# Swapping residues in a nanobody against a RelE/ParE family toxin

The target is a type II toxin-antitoxin system RelE/ParE family toxin from Methanosarcinaceae.

Target sequence, possibly a single domain: MKYQVSIHPHVRKLLTALDLETKNRLVEGLRKLEYDPFANDIKKLKGTRGRQDLYRLRIGDYRAIFAIEDDMIYVLEIITRGHGYKWL

Starting nanobody, numbered sequentially along the chain: EVKLVESGGGLVQPGGSLRLSCAASGGTRRKAVMGWYRQTPGKQRDLVADILPRGFALYGDSVKGRFTISRDNTKNTVYLQMNSLKPEDTAVYYCARNAVWVPLSGDYTVAYWGQGTQVTVSS

This is the structural model for those sequences.
Amino acid sequence: MKYQVSIHPHVRKLLTALDLETKNRLVEGLRKLEYDPFANDIKKLKGTRGRQDLYRLRIGDYRAIFAIEDDMIYVLEIITRGHGYKWL
Amino acid sequence: EVKLVESGGGLVQPGGSLRLSCAASGGTRRKAVMGWYRQTPGKQRDLVADILPRGFALYGDSVKGRFTISRDNTKNTVYLQMNSLKPEDTAVYYCARNAVWVPLSGDYTVAYWGQGTQVTVSS
């Protein structure tokens, strides 16, 4: 099943500010969510108090935070290793 | 075509509360990300809050803890409860549908904006 991946404006702004190689690596990593949002490098995040579950995808030194709703994936934030979740 | 109609703006004293509503009509069968943005003259529109179709909410830093976004999908309506209002919250508030979220590949969504409702917080 193919998912549609949508990204928050903050994520788009971060991607456009990166060098081309880093941007391409992040975009390719995010595209894997279109086909398999439950792969081994994805972790369900704790602390989402019984509401919509959030997930983390690791891409090198970056982490993409996303939600899944039906056939949609909403990428909420991209952070570097060790940083907290600014929007959560 | 989607039409968004905002209501509930007005003048309020600091510390007061307002509740904004945004009624959506027309458009696709799919439920969409809805949001509230605000703009002061000469500035870009700032994110106030986004809400995903199933109710997950995201907030701008300056409004966390004071504002609450909610949606009623049966009425196609989004609400913004604004408490503890400050003069800095004075702006035109816009409702938006898919306005700022973009697909990773392709462009499958059309962003819609309402006409805006003025909120003024002054002593």

Every structure and binding outcome here is a computed prediction, with no experimental measurement behind it.

1. The first candidate is F56V/W101F/P103Q/L104R. The nanobody's Phe56 rests on target Leu54 and Leu76, Trp101 on Ser6 through Pro9 and Tyr74, and Leu104 on Val5, Leu30 and Arg31, while Pro103 only grazes the target. This variant is predicted to bind less strongly than the start. It finds no reliable pose, so the cause is uncertain, but shrinking aromatic side chains and putting charge on a largely nonpolar patch could both hurt.

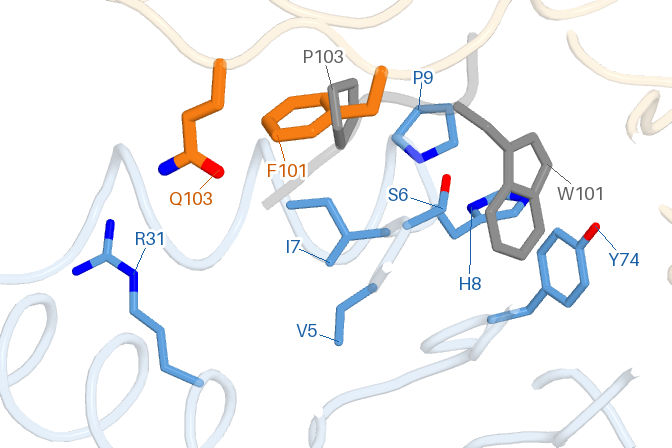
W101F and P103Q laid onto the earlier pose near target Val5 through Pro9 and Tyr74, with old side chains gray, new ones orange and target residues blue. Only one of the repeated predictions is pictured each time, with dashes for its possible hydrogen bonds; the text counts only contacts that most of the models share.

2. In D50G/R54G/F56P/V102E, the outgoing Asp50 hydrogen-bonds to target His8, Arg54 contacts Glu69, Phe56 covers Leu54 and Leu76, and Val102 pairs backbones with Ile7. Predicted affinity sinks far below that of the start. No dependable pose emerges, though glycine and proline plausibly strip away contacts and disturb the nanobody's CDR2 loop.

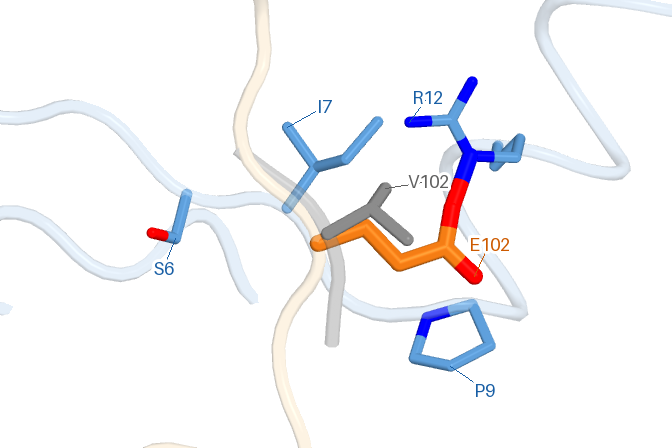
V102E beside target Ser6, Ile7, Pro9 and Arg12.

3. G55E/F56P/W101Y/L104W changes Gly55, which has no lasting contact, along with the side chains lying on target Leu54, Tyr74 and Leu30. For this variant, modelled binding deteriorates sharply, so the start remains the best design so far. The placement is too uncertain to blame any single swap.

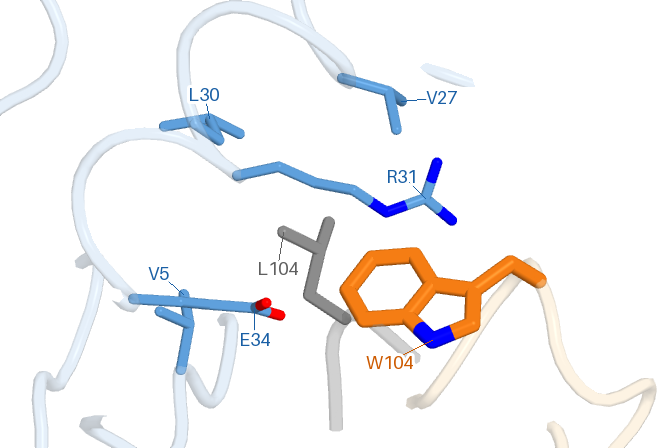
L104W laid onto the earlier pose near target Val5, Val27, Leu30 and Arg31.

4. V102I/P103M alters neighbors in CDR3: Val102 touches target Ile7 and Arg12, and Pro103 brushes Val5 and Ser6. In the predictions, this pair outperforms the start by a wide margin and is carried forward. Ile102 keeps the backbone pairing, and Met103 lies across target Gln4, Val5, Ser6 and Met72. Nanobody Leu58 also reaches target His8, while Ser105 loses its hydrogen bond to Glu34. Flexible methionine may fill space that proline left open, although neither swap is tested alone.

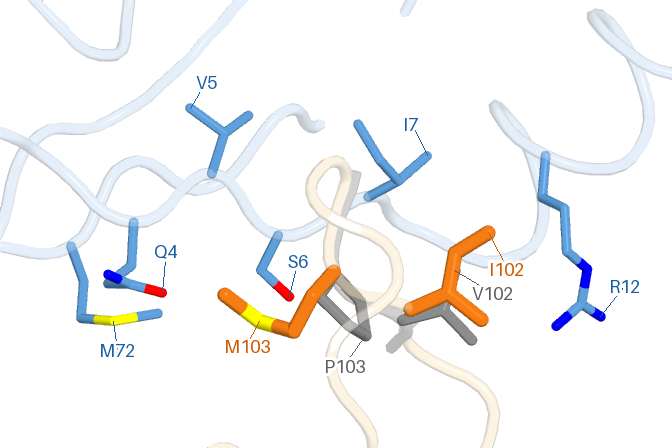
V102I and P103M with target Gln4 through Ile7, Arg12 and Met72.

5. A32Y/R54K replaces Ala32, which has no stable contact, and Arg54, which touches target Glu69 and now forms a salt bridge with Asp70. Judged against the best design so far, its predicted hold is looser. Tyr32 finds no steady partner, and Lys54 keeps Glu69 but lacks the bridge in this model. That loss may contribute, without showing that lysine itself is unsuitable.

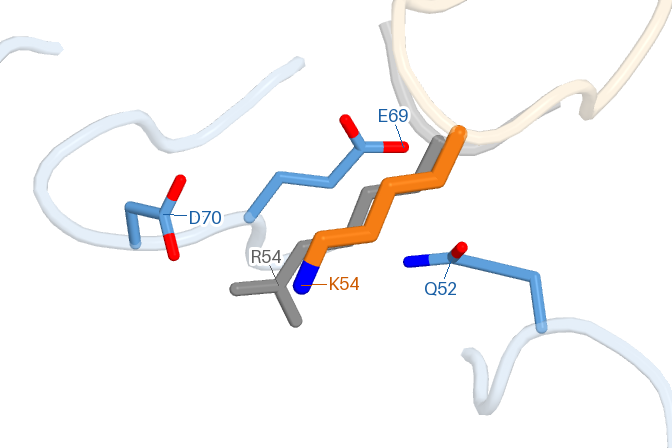
R54K near target Gln52, Glu69 and Asp70.

6. L52H/L104F exchanges the leucine on target Tyr74 and the leucine on target Val5, Leu30 and Arg31. This variant is expected to bind much less strongly than the best design so far. Without a trustworthy pose, one can only suggest that histidine is too polar for its site or that phenylalanine has an unsuitable shape.

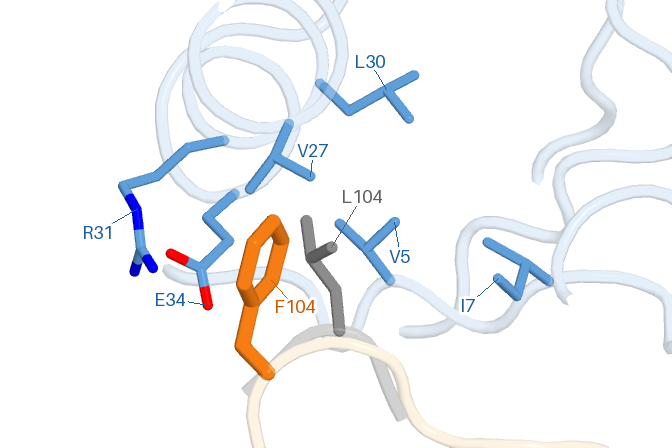
L104F among target Val5, Ile7, Val27, Leu30 and Arg31.

7. L52I/P53G/W101L/L104H changes Leu52, Pro53 and Trp101, which all touch target Tyr74, plus Leu104 beside target Leu30. Computed affinity falls far below that of the best design so far. The complex has no convincing arrangement, perhaps because packing is disrupted in CDR2 and CDR3 at once.

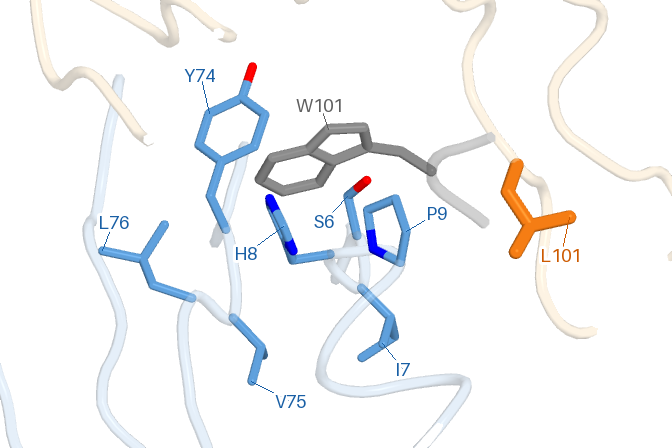
W101L laid onto the earlier pose near target Ser6 through Pro9 and Tyr74.

8. In D50N/R54G/F56W, the outgoing Asp50 bonds to target His8, Arg54 engages Glu69 and Asp70, and Phe56 covers Arg51, Gln52, Leu54 and Leu76. Predicted binding deteriorates greatly relative to the best design so far. Asn50 keeps its hydrogen bond and Trp56 spreads onto target Thr48, Trp87 and Leu88, but Gly54 gives up the bonds to Glu69 and Asp70. A broader aromatic footprint may be unable to make up for releasing that acidic patch.

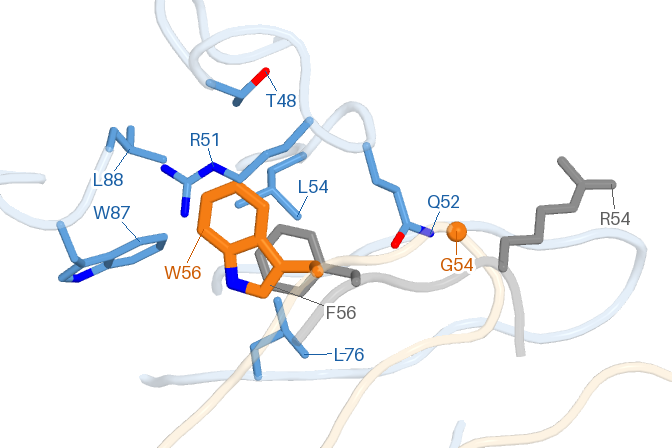
F56W and R54G with target Thr48, Arg51, Gln52, Leu54, Leu76 and Trp87.

9. R30S/R54K/V100N replaces Arg30, now without a steady partner, Arg54 on target Glu69 and Asp70, and Val100 on target Pro9. This set is predicted to outperform the best design so far, and it joins V102I/P103M. Lys54 keeps the salt bridge this time, Asn100 stays on Pro9, and Ser30 makes no lasting contact. Nanobody Leu58 trades target His8 for Leu76. These modest changes do not clearly explain the gain.

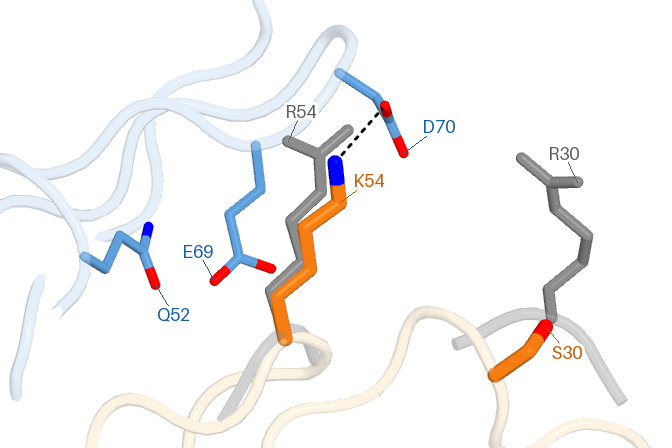
R54K and R30S, with target Gln52, Glu69 and Asp70.

10. A32Y/L58I changes Ala32, still unengaged, and Leu58, which rests on target Leu76 and Trp87. Compared with the best design so far, the modelled grip is looser. Ile58 keeps Leu76 and exchanges Trp87 for His8, while Tyr32 has no stable contact. The contacts do not reveal which swap is costly.

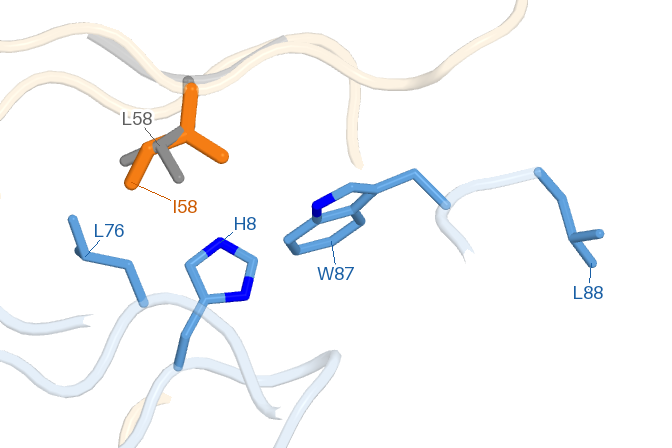
L58I near target His8, Leu76, Trp87 and Leu88.

11. A32Y/L58I/A99G/S105R combines that same pair with swaps at Ala99, which grazes target Pro9, and Ser105, which grazes target Arg31 and Glu34. This variant is predicted to bind more strongly than the best design so far, and all four swaps are kept. Arg105 forms a salt bridge with Glu34, despite the nearby positive charges of target Lys2 and Arg31. Ile58 again touches target His8 and Leu76, and Tyr32 and Gly99 have no steady partners. Comparison with candidate 10 credits A99G and S105R jointly, with the new bridge the likeliest reason.

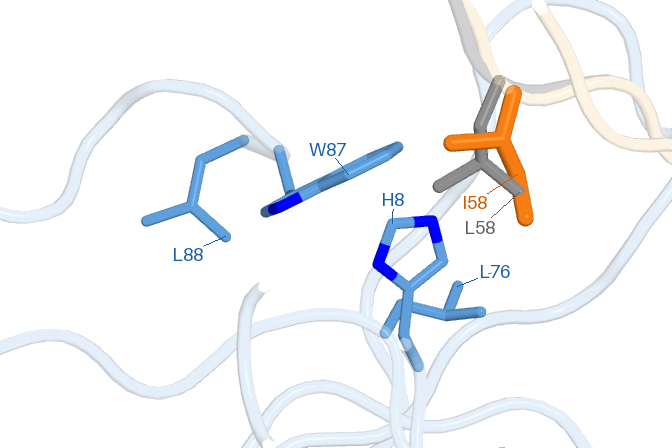
L58I with target His8, Leu76, Trp87 and Leu88.

12. V33Y/F56R/N100F/R105K replaces residues that touch, in order, target Tyr74, the Leu54 and Leu76 patch, Pro9 and Arg12, and Glu34. Expected affinity drops far below that of the best design so far. The nanobody shifts: its Trp101 leaves target Ser6 and His8, Arg56 loses Leu76 and Trp87, and Lys105 makes no salt bridge. The larger Tyr33 and Phe100 find new contacts, but may push the loops out of place.

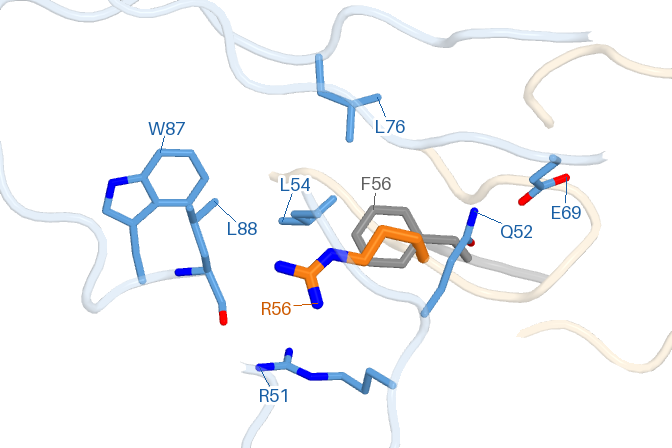
F56R near target Gln52, Leu54, Leu76 and Trp87.

13. M103F/R105Q changes the methionine spanning target Gln4 through Ser6 and Met72, and the arginine paired with target Glu34. Computed binding deteriorates relative to the best design so far. Phe103 reaches only Ser6, and Gln105 touches Glu34 without a salt bridge. A rigid ring may follow this strand less well than methionine, and neutral glutamine cannot pair charges.

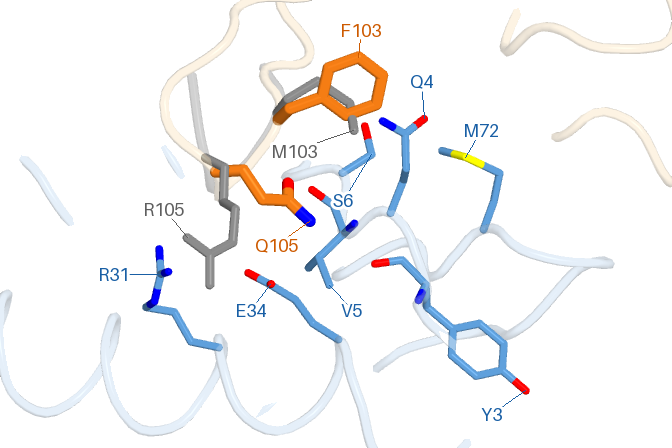
M103F and R105Q with target Gln4 through Ser6, Glu34 and Met72.

14. In I58Y/W101L, the outgoing Ile58 touches target His8 and Leu76, and Trp101 spans target Ser6 through Pro9 and Tyr74. The pair is predicted to underperform the best design so far by a large margin. Tyr58 gains a hydrogen bond to target His10, but Leu101 retains only Serine 6 of the tryptophan's partners, and the nanobody loses its bridge to Asp70. Leucine is probably too small to replace the broad indole ring.

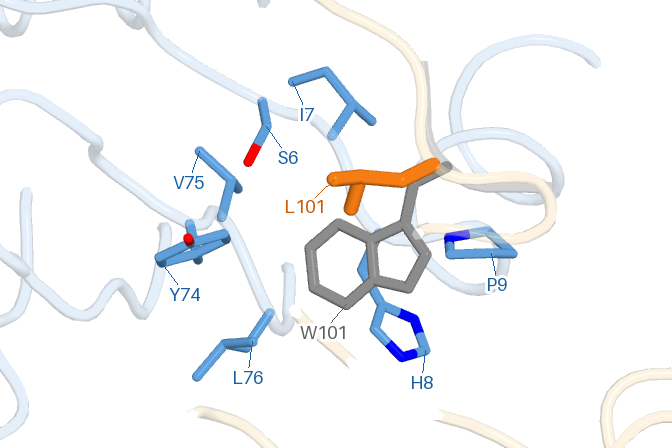
W101L beside target Ser6 through Pro9 and Tyr74.

15. K54Y/W101L makes the same tryptophan swap and also replaces the lysine on target Glu69 and Asp70. Against the best design so far, the predicted hold is much looser. No reliable pose results. Removing both the indole and a complementary charge is a plausible cause.

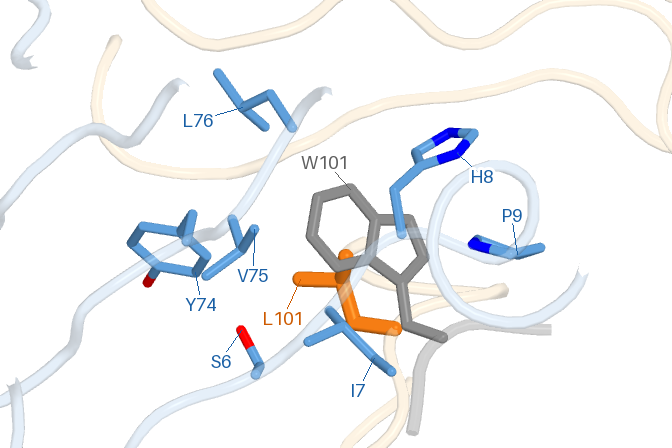
W101L with target Ser6 through Pro9 and Tyr74 through Leu76.

16. G55H/N100W/W101L alters the unengaged Gly55, Asn100 on target Pro9 and Arg12, and Trp101 on target Ser6 through Pro9 and Tyr74. This variant is expected to bind far less strongly than the best design so far. His55 only brushes target Glu69, while CDR3 slips by one residue. Trp100 takes the old tryptophan site, and Leu101 and Met103 take over the backbone bonds to target Ile7 and Val5. The site seems to attract tryptophan, even at the price of displacing the rest of the loop.

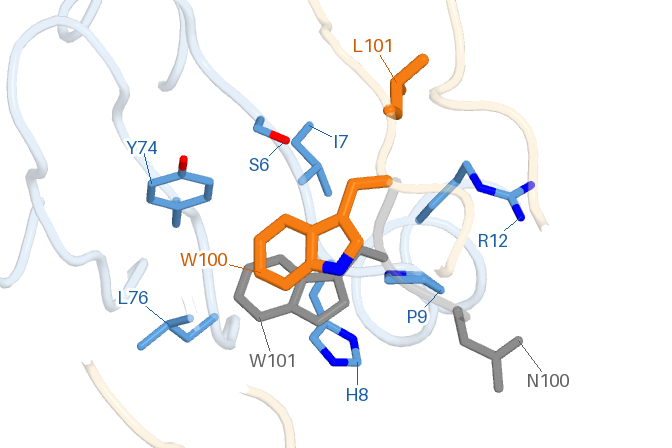
W101L and N100W, with the old binder laid onto the new pose near target Ser6 through Pro9, Arg12 and Tyr74.

17. G55R/I102P/L104I changes the free Gly55 and the residues that pair backbones with target Ile7 and Val5. Modelled binding deteriorates steeply from the best design so far. Both pairings persist, Ile104 keeps leucine's partners, and Arg55 skims target Gln52, but nanobody Leu52 and Pro53 leave target Tyr74. That loss, or strain from Pro102, may matter, though the contacts explain the size of the drop poorly.

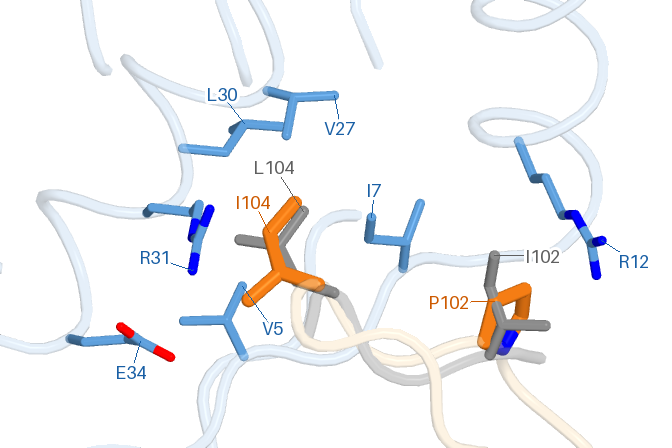
L104I and I102P with target Val5, Ile7, Arg12, Val27 and Leu30.

18. L52P/N100S/L104T replaces Leu52 on target Glu69 and Tyr74, Asn100 on Pro9 and Arg12, and Leu104 among Val5, Ile7, Val27, Leu30 and Arg31. In the predictions, this set trails the best design so far by a long way. Its pose is unresolved. Proline may distort CDR2, and threonine may be too small and polar for the leucine's pocket.

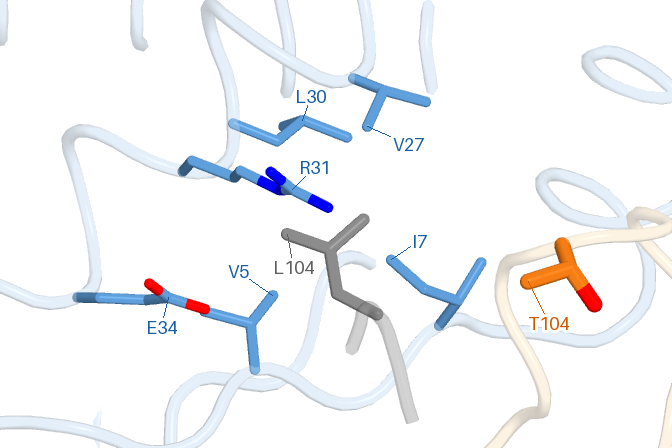
L104T laid onto the earlier pose among target Val5, Ile7, Val27 and Leu30.

19. L52I/I102E/L104Y changes Leu52 on target Glu69 and Tyr74, Ile102 on Ile7 and Arg12, and Leu104 in that same pocket. Judged against the best design so far, the computed hold is far looser. Ile52 keeps its partners and Glu102 gains a salt bridge to target Arg12. However, Tyr104 loses target Arg31, and the nanobody's Lys54 and Asn100 lose their bonds to Asp70 and Arg12. The new charge pair apparently cannot offset these losses and the reduced nonpolar packing at position 102.

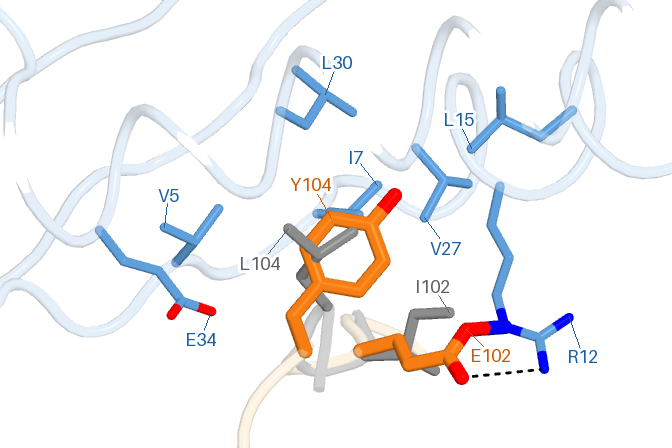
L104Y and I102E with target Val5, Ile7, Arg12, Val27 and Leu30.

The best design overall is candidate 11, which carries R30S/A32Y/R54K/L58I/A99G/V100N/V102I/P103M/S105R. It has a confidently modelled interface and is predicted to bind far more strongly than the start.

Final sequence: EVKLVESGGGLVQPGGSLRLSCAASGGTRSKYVMGWYRQTPGKQRDLVADILPKGFAIYGDSVKGRFTISRDNTKNTVYLQMNSLKPEDTAVYYCARNGNWIMLRGDYTVAYWGQGTQVTVSS

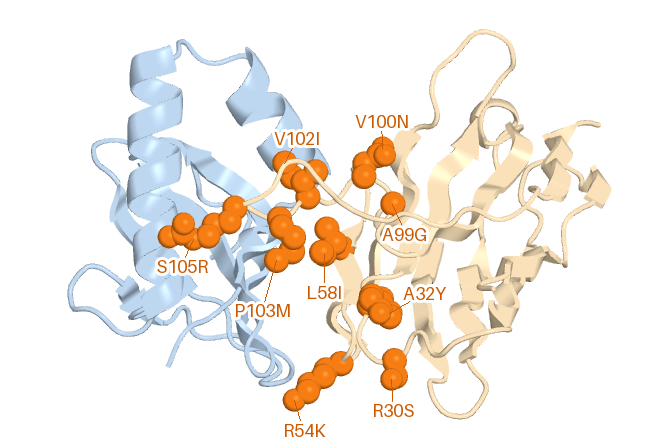
The final complex, with the target pale blue, the nanobody pale orange and side chains that differ from the start as orange spheres.

Against this target, the predictions favor a CDR3 that pairs its backbone with target Val5 and Ile7 and presents well-fitted nonpolar side chains. Nanobody Trp101 supplies a broad ring between target Ser6 through Pro9 and Tyr74, Ile102 packs against Ile7 and Arg12, and flexible Met103 follows the strand beside Met72. Leu104 fills the pocket around target Val27 and Leu30.

Around that core, the models favor positive side chains at nanobody positions 54 and 105, facing target Asp70 and Glu34, and a hydrogen-bonding residue at position 50 for target His8. They also retain nonpolar cover, with nanobody Val33, Leu52 and Pro53 on target Tyr74, and Phe56 and Ile58 around target Leu76. Ser30, Tyr32 and Gly99 make no steady contact, and their individual value is unknown.

The predictions argue against shrinking or moving Trp101, replacing Leu104, introducing glycine or proline at CDR2 contact positions, and trading nonpolar packing for charge. Because every candidate combines swaps, these preferences are inferences, best supported where the same pattern recurs, as at nanobody positions 101 and 104.